Researcher: The target is a sugar 3,4-ketoisomerase QdtA cupin domain-containing protein from Hymenobacter.

Target sequence: MSMFINHESVQGKFEVIDSFAIPRRKEFYLIGLITEGLIQEGWHAHIPLNGSLTLAVKIERVEYVLKAQQEYPVLVIAAQDEELDLLLSLSVGSEQVIISTEGAE

Starting nanobody, numbered sequentially along the chain: QVQLQESGGGLVQAGGSLRLSCAASAADSSPFAMGWYRQAPGKERAAAAAALRHGGTLAADSVKGRFTISRDNAKNTVYLQMNSLKPEDTAVYYCAAKLSFRSPTSYWGQGTQVTVSS

Predicted structure:
Amino acid sequence: MSMFINHESVQGKFEVIDSFAIPRRKEFYLIGLITEGLIQEGWHAHIPLNGSLTLAVKIERVEYVLKAQQEYPVLVIAAQDEELDLLLSLSVGSEQVIISTEGAE
Amino acid sequence: QVQLQESGGGLVQAGGSLRLSCAASAADSSPFAMGWYRQAPGKERAAAAAALRHGGTLAADSVKGRFTISRDNAKNTVYLQMNSLKPEDTAVYYCAAKLSFRSPTSYWGQGTQVTVSS
């Protein structure tokens, strides 16, 4: 079941390959591939959770890394304390994340 | 410990809007999460939307695009703006708060009835 996001705010789709945190930087990272559209700093990533719930988080910036001689976009999300613990507990990987200009709805 | 006071429910015609409010009476801490569950007649209570202390938001697919959640940490209050209401949104809406991520305990309000007539 796809997410229902208000209006045509959806700007892209991002397939997550891996995720990790750097707690002392208060940052959480999604490494993946842009499978549709665009990604941009200031937009939001919509991470699917159990069942029909979705977590919307702001993309603080986009970075690029080399991995196995291929360049991958990385979505950087500010997160600290218990919110970082939540993101780590999701074990995000091999998921399709919707990128939109809006937060939750 | 934490007491939750809901307001804003009522009767509205389909296509209309309502705004729910919920204030938490907590001493010095902003809860990790505050949000809304709803229970329609004959259904299990289900999460509708929630706001995290630091800006992340959660929403059920059934309400995305129609419901907007916001939170005022200074007042420990969460708001649910419900637009484009449908008869299937008829339910008792319960405010809930979770003080910390790892706490097993959620605090609940008494519930407010939302009725959407066709």

Every structure and binding outcome here comes from computation rather than measurement.

Researcher: Would you expect L58N, in the binder's CDR2, to destabilise the complex?

Modeller: The starting design has no reliable placement on the target, so L58 has no partners I can name. Yes, the complex is predicted to be less stable. The small polar amide leaves the placement just as uncertain, so no contact explains the loss.

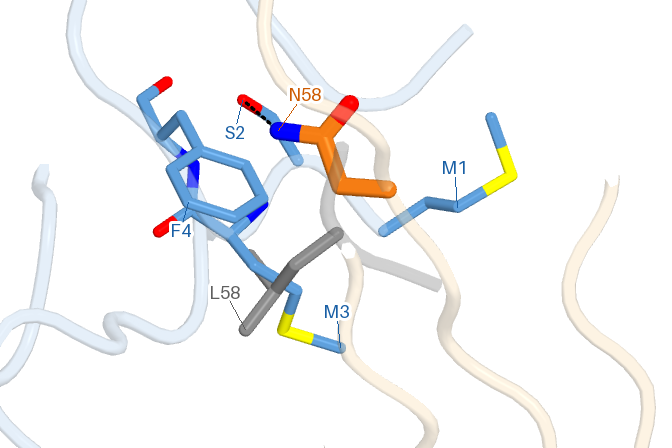
L58N near target M1, S2, M3 and F4, with the old binder laid onto the new pose, the old side chain gray, the new one orange and target residues blue. Throughout, dashed lines are the polar contacts of just the one model drawn; the text follows the consensus of the predictions, so the two can differ.

Researcher: Rank F101T, in CDR3, against the starting design. Which binds more strongly?

Modeller: What F101 touches in that design is unclear. The starting design is predicted to bind more strongly, and the mutant finds no dependable fit either. Threonine offers much less nonpolar surface than an aromatic ring, which may matter.

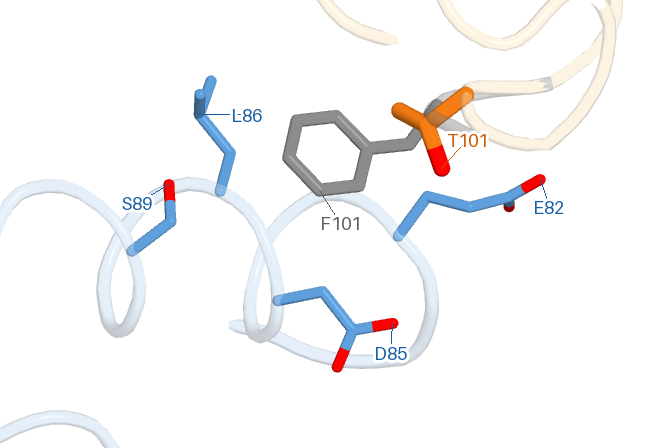
F101T with target E82, D85, L86 and S89.

Researcher: Which direction does binding move with F32N, in CDR1?

Modeller: F32 has no trustworthy contacts to begin from. Predicted binding moves downward, and the docking stays unresolved. Perhaps this position needs a large hydrophobic group, which asparagine cannot supply.

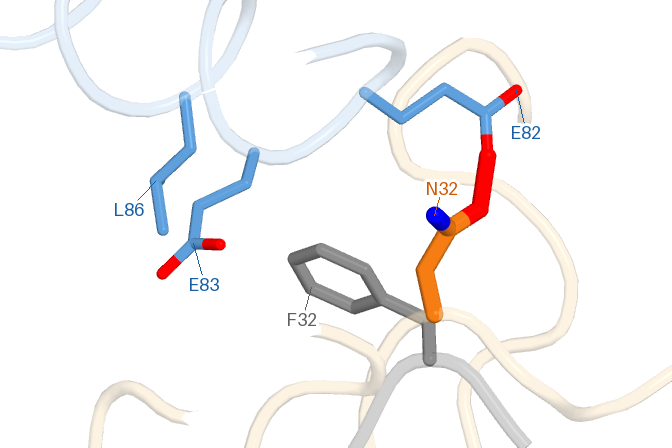
F32N with target E82, E83 and L86.

Researcher: I'm worried F32T might wreck binding. Should I be?

Modeller: It replaces the same ring, whose partners are uncertain. Yes, binding is predicted to worsen, again without a credible placement. Threonine keeps a methyl group, but like asparagine it is small and polar, and neither seems to stand in for phenylalanine.

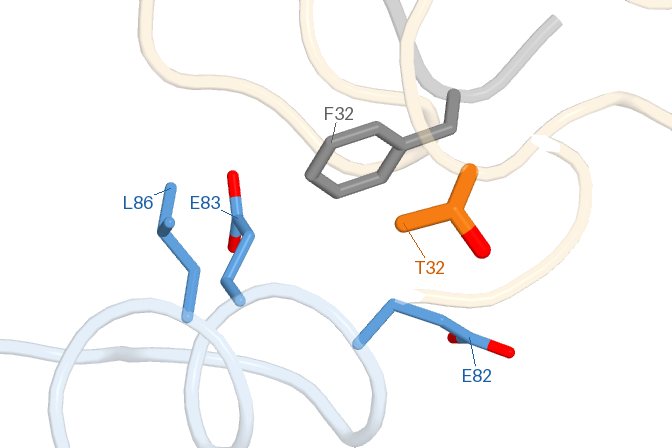
F32T with target E82, E83 and L86.

Researcher: Does H54K, in CDR2, weaken or strengthen binding?

Modeller: I can't assign H54 a partner in the starting design. The mutation weakens predicted binding. A compact ring becomes a flexible, positively charged chain, but with neither version firmly docked, I can't say which difference counts.

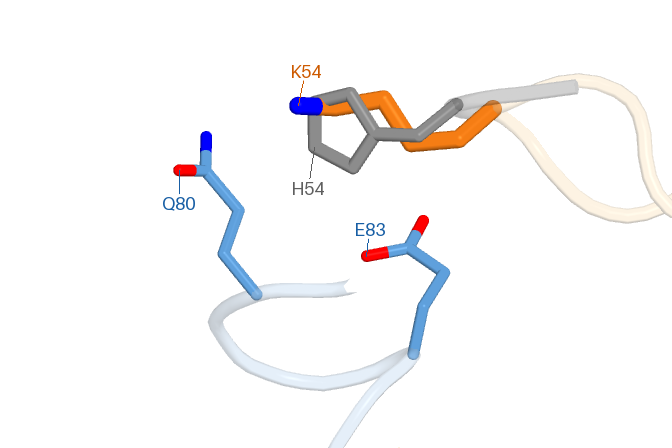
H54K with target Q80 and E83.

Researcher: What's the likely effect of T57L, further along CDR2?

Modeller: The surroundings of T57 on the target are undefined. The prediction is a loss in binding. Leucine adds hydrophobic bulk and removes a hydroxyl, without settling the binder anywhere. There are no reliable contacts to explain it.

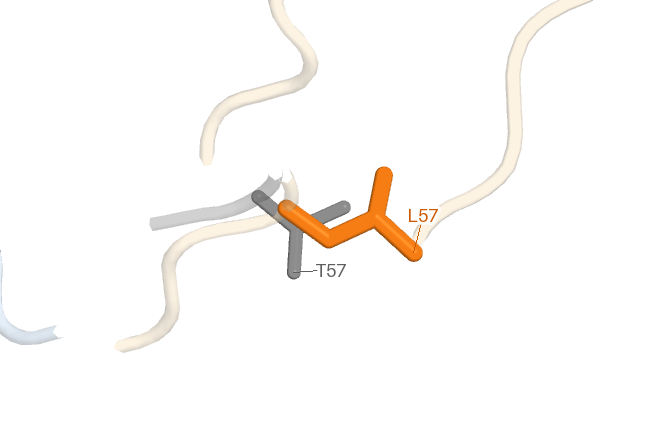
T57L, with the old binder laid onto the new pose and no target residue close enough to draw.

Researcher: Would you expect A59G, also in CDR2, to destabilise the complex?

Modeller: A59 likewise has no established partner. Yes, the modelled complex is destabilised, and its arrangement remains doubtful. Glycine lets a backbone adopt more shapes, so it may make this stretch harder to order.

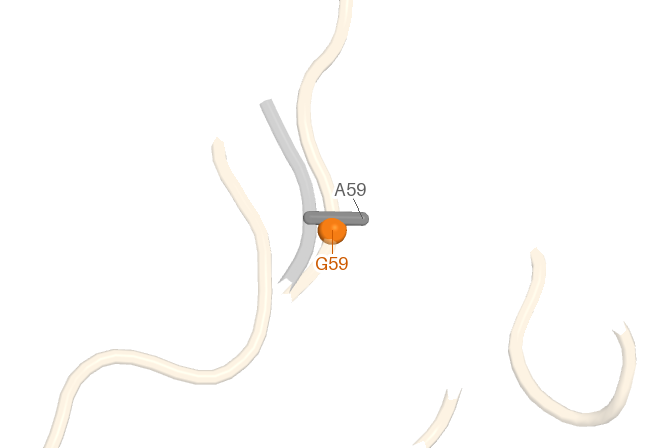
A59G, with the old binder laid onto the new pose and no target residue within drawing range.

Researcher: How does L52E, near the start of CDR2, rank against the starting design?

Modeller: I can't tell what L52 meets there. The starting design comes out stronger in the prediction, and the mutant has no convincing position. The target is acidic overall, so added negative charge may be unwelcome, though losing leucine could matter just as much.

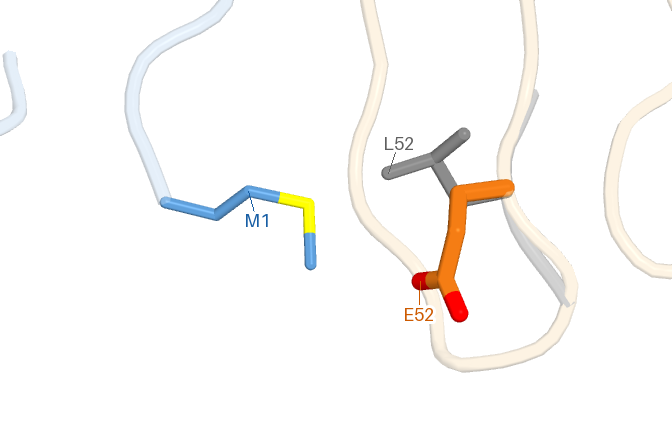
L52E near target M1, with the old binder laid onto the new pose.

Researcher: Which way does binding go with R53S, the next residue in CDR2?

Modeller: R53 has no contacts I can trust at this point. Computed binding goes down, with the placement still unsettled. Serine gives up both reach and positive charge, which could be useful against an acidic protein.

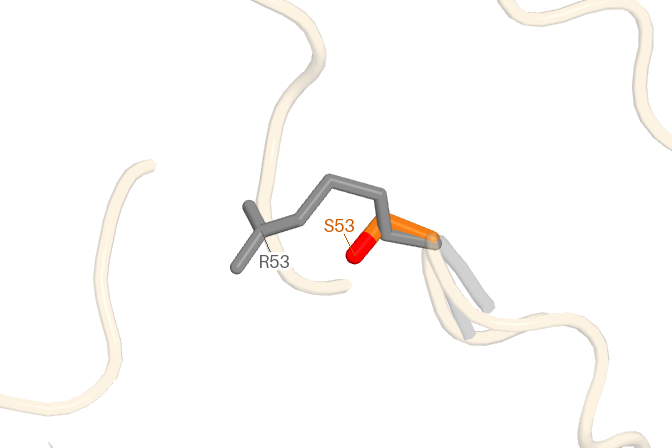
R53S, with the old binder laid onto the new pose and no target residue near enough to show.

Researcher: Should I worry that L52R might wreck binding?

Modeller: This is the same CDR2 leucine, with its partners unknown. Yes, binding is expected to worsen, and no clear docking emerges. Since both charges fare worse here, I infer that leucine's nonpolar character matters more than the sign of the charge replacing it.

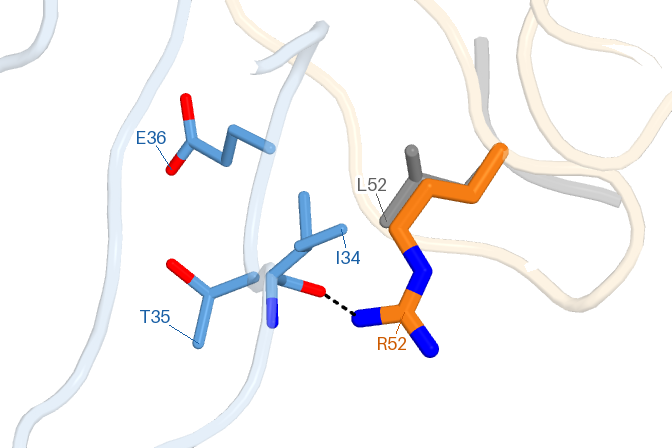
L52R near target I34, T35 and E36, with the old binder laid onto the new pose.

Researcher: Does L58I, in CDR2, weaken or strengthen binding?

Modeller: The comparison is still with the starting design, where L58 has no defined contacts. Predicted binding strengthens greatly, and L58I becomes the best design so far. The binder now docks convincingly, with I58 nestled against target L49, L53 and L55, a hydrophobic patch on the target's strands.

Leucine and isoleucine have the same atoms, so hydrophobicity alone can't explain this. Isoleucine branches closer to the backbone and favors an extended strand. It plausibly both fits the patch and shapes CDR2 to lie along it, whereas asparagine is poorly suited to either job.

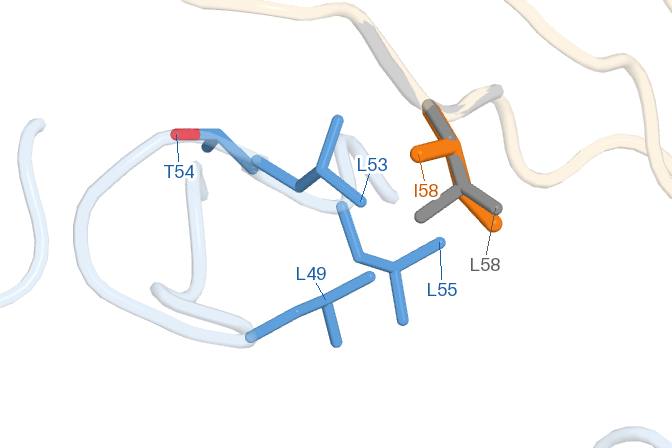
L58I with target L49, L53, T54 and L55.

Researcher: With L58I carried forward, what's the likely effect of R102Y, in CDR3?

Modeller: Binder R102 only grazes target E82 and D85. The prediction is a large loss in binding, and the well-defined docking disappears. Such light contact doesn't account for so large an effect. Arginine may help through longer-range attraction to those acidic residues, or by shaping CDR3.

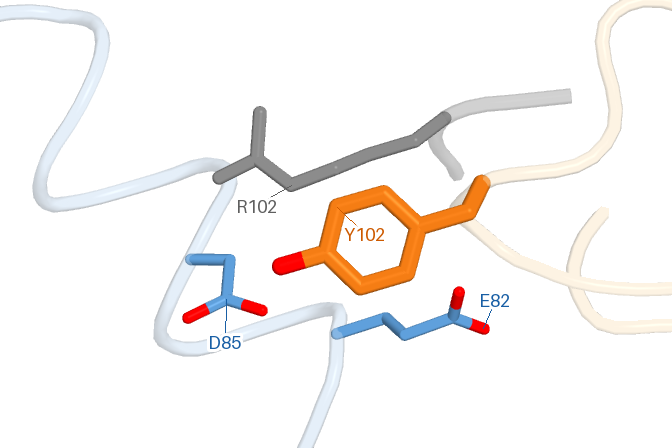
R102Y near target E82 and D85, with the mutant laid onto the earlier design's pose.

Researcher: Would you expect I58D to destabilise the complex?

Modeller: Binder I58 rests against target L49, L53 and L55. Yes, the complex is predicted to be far less stable, and the binder can no longer be placed reliably. Burying aspartate among leucines would strip water from its charge and offer nothing in return. Like asparagine, it is also a poor strand former.

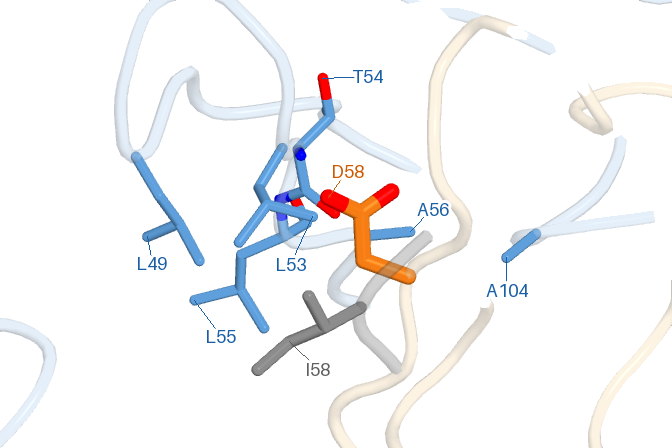
I58D near target L49, L53, T54, L55, A56 and A104, with the mutant laid onto the earlier design's pose.

Researcher: Rank R102F against the best design so far. Which binds more strongly?

Modeller: The arginine is again the one brushing target E82 and D85. The best design so far is predicted to bind far more strongly, while the mutant loses its clear placement. An aromatic ring fares badly here with or without a hydroxyl. That is consistent with a need for charge or flexibility, though the contacts can't settle which.

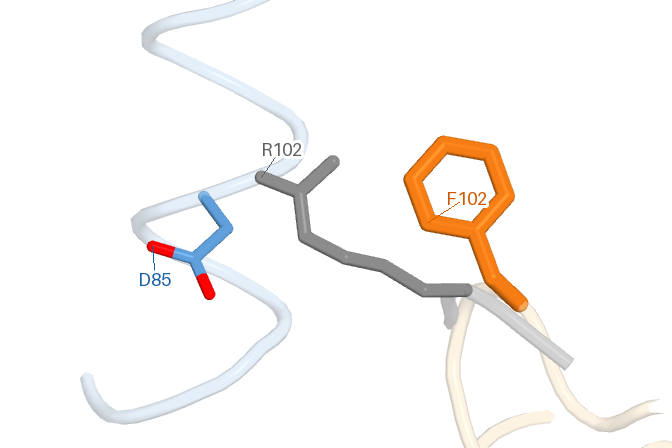
R102F near target D85, with the mutant laid onto the earlier design's pose.

Researcher: Which direction does binding move with F32R?

Modeller: In the best design so far, this CDR1 ring lies against E82, E83 and L86 on a target helix. Predicted binding moves sharply downward, and the docking becomes uncertain. Arginine might seem a natural partner for glutamates, but the ring probably covers their nonpolar stems along with the leucine. Asparagine, threonine and arginine would all lose that flat hydrophobic face.

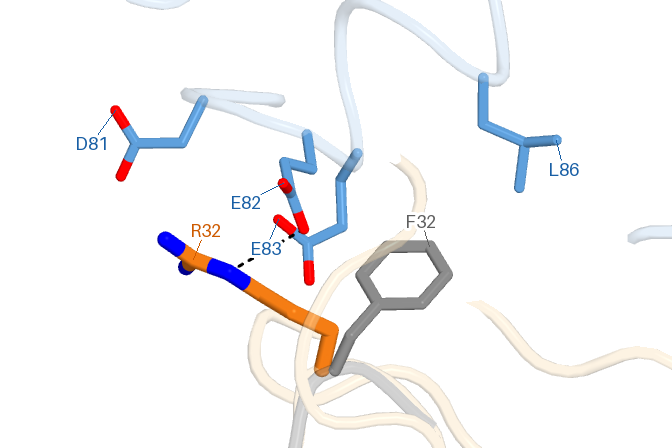
F32R with target D81, E82, E83 and L86.

Researcher: I'm worried G55F, in CDR2, might wreck binding. Should I be?

Modeller: Binder G55 hydrogen-bonds to target E83 through its backbone. No, the mutation leaves predicted binding about the same, and it isn't carried forward. F55 leans on target V57, E83 and L87, and binder T57 picks up contact with target A104.

However, the backbone hydrogen bonds from binder positions 55 and 53 to target E83 are lost, as is the contact between binder L52 and that glutamate. There seems to be room for a ring, but its gains may be cancelled by loosening the loop's hold on E83.

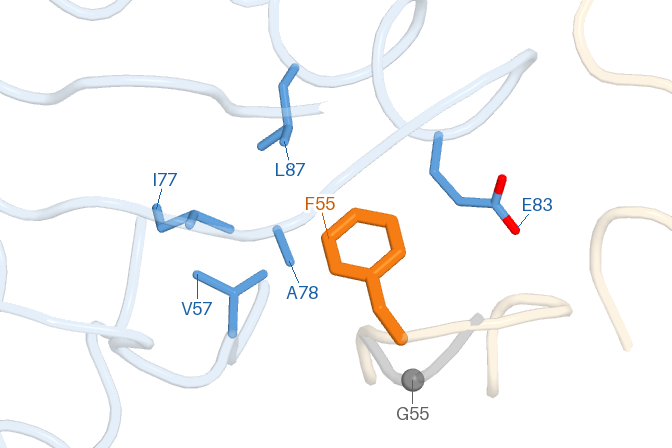
G55F with target V57, I77, A78, E83 and L87.

Researcher: Does G55N weaken or strengthen binding?

Modeller: We begin from the same glycine and its backbone bond to target E83. The mutation strengthens predicted binding, making this the best design so far. N55 keeps that bond, touches target V57, and uses its side chain to hydrogen-bond with the backbone of target K58 and A78. Binder L52 also gains contact with target L86.

Asparagine tolerates many of the turn shapes glycine adopts. It probably adds contacts while preserving the loop's geometry, which phenylalanine seems unable to do.

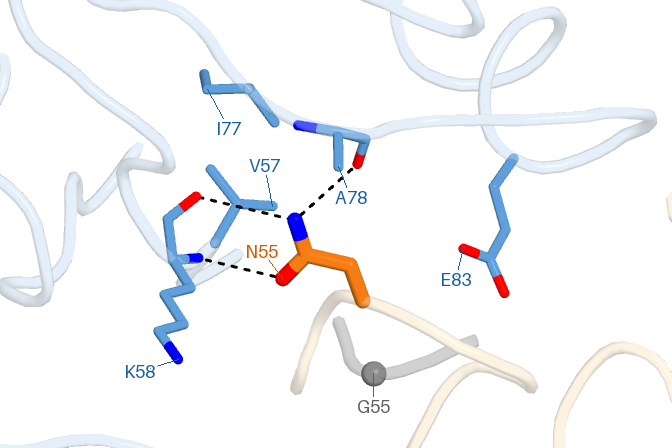
G55N with target V57, K58, I77, A78 and E83.

Researcher: Which design is best overall?

Modeller: G55N/L58I, which has a confidently modelled interface and is predicted to bind far better than the start.

Its sequence is: QVQLQESGGGLVQAGGSLRLSCAASAADSSPFAMGWYRQAPGKERAAAAAALRHNGTIAADSVKGRFTISRDNAKNTVYLQMNSLKPEDTAVYYCAAKLSFRSPTSYWGQGTQVTVSS

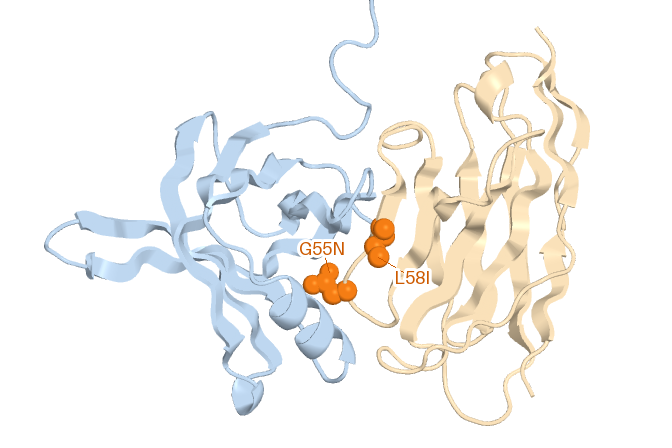
The whole final complex, with the target pale blue, the binder pale orange and the G55N/L58I side chains as orange spheres.

Researcher: What does this target want from a binder?

Modeller: The predictions favor a binder that engages its strands and a neighboring helix together. Along the strands, binder T57, A59 and D61 pair backbone to backbone with target A56, T54 and S52, respectively. Position 58 needs a hydrophobic side chain against target L49, L53 and L55, with isoleucine clearly preferred to leucine. The binder's framework helps too: A47 meets target L53, D61 hydrogen-bonds to target T54, and K64 to target H46, although those positions are untested.

On the helix, the predictions favor aromatic rings at binder 32 and 101 and leucine at 52, all touching target L86. Binder R53 forms a salt bridge with target E82, while the backbone of binder residues 53 to 55 holds target E83. Histidine is preferred to lysine at 54, where it lies against target Q80 and E83, and a small amide at 55 reaches the target's backbone. Arginine is worth keeping at 102 despite its slight contact.

The predictions argue against polar or charged residues at binder 32, 52 and 58, threonine at 101, and aromatics at 102, while a bulky ring at 55 brings no net gain. The evidence for keeping binder 52, 53, 54, 57, 59 and 101 is softer, because their mutants are compared only with a starting design that has no reliable placement.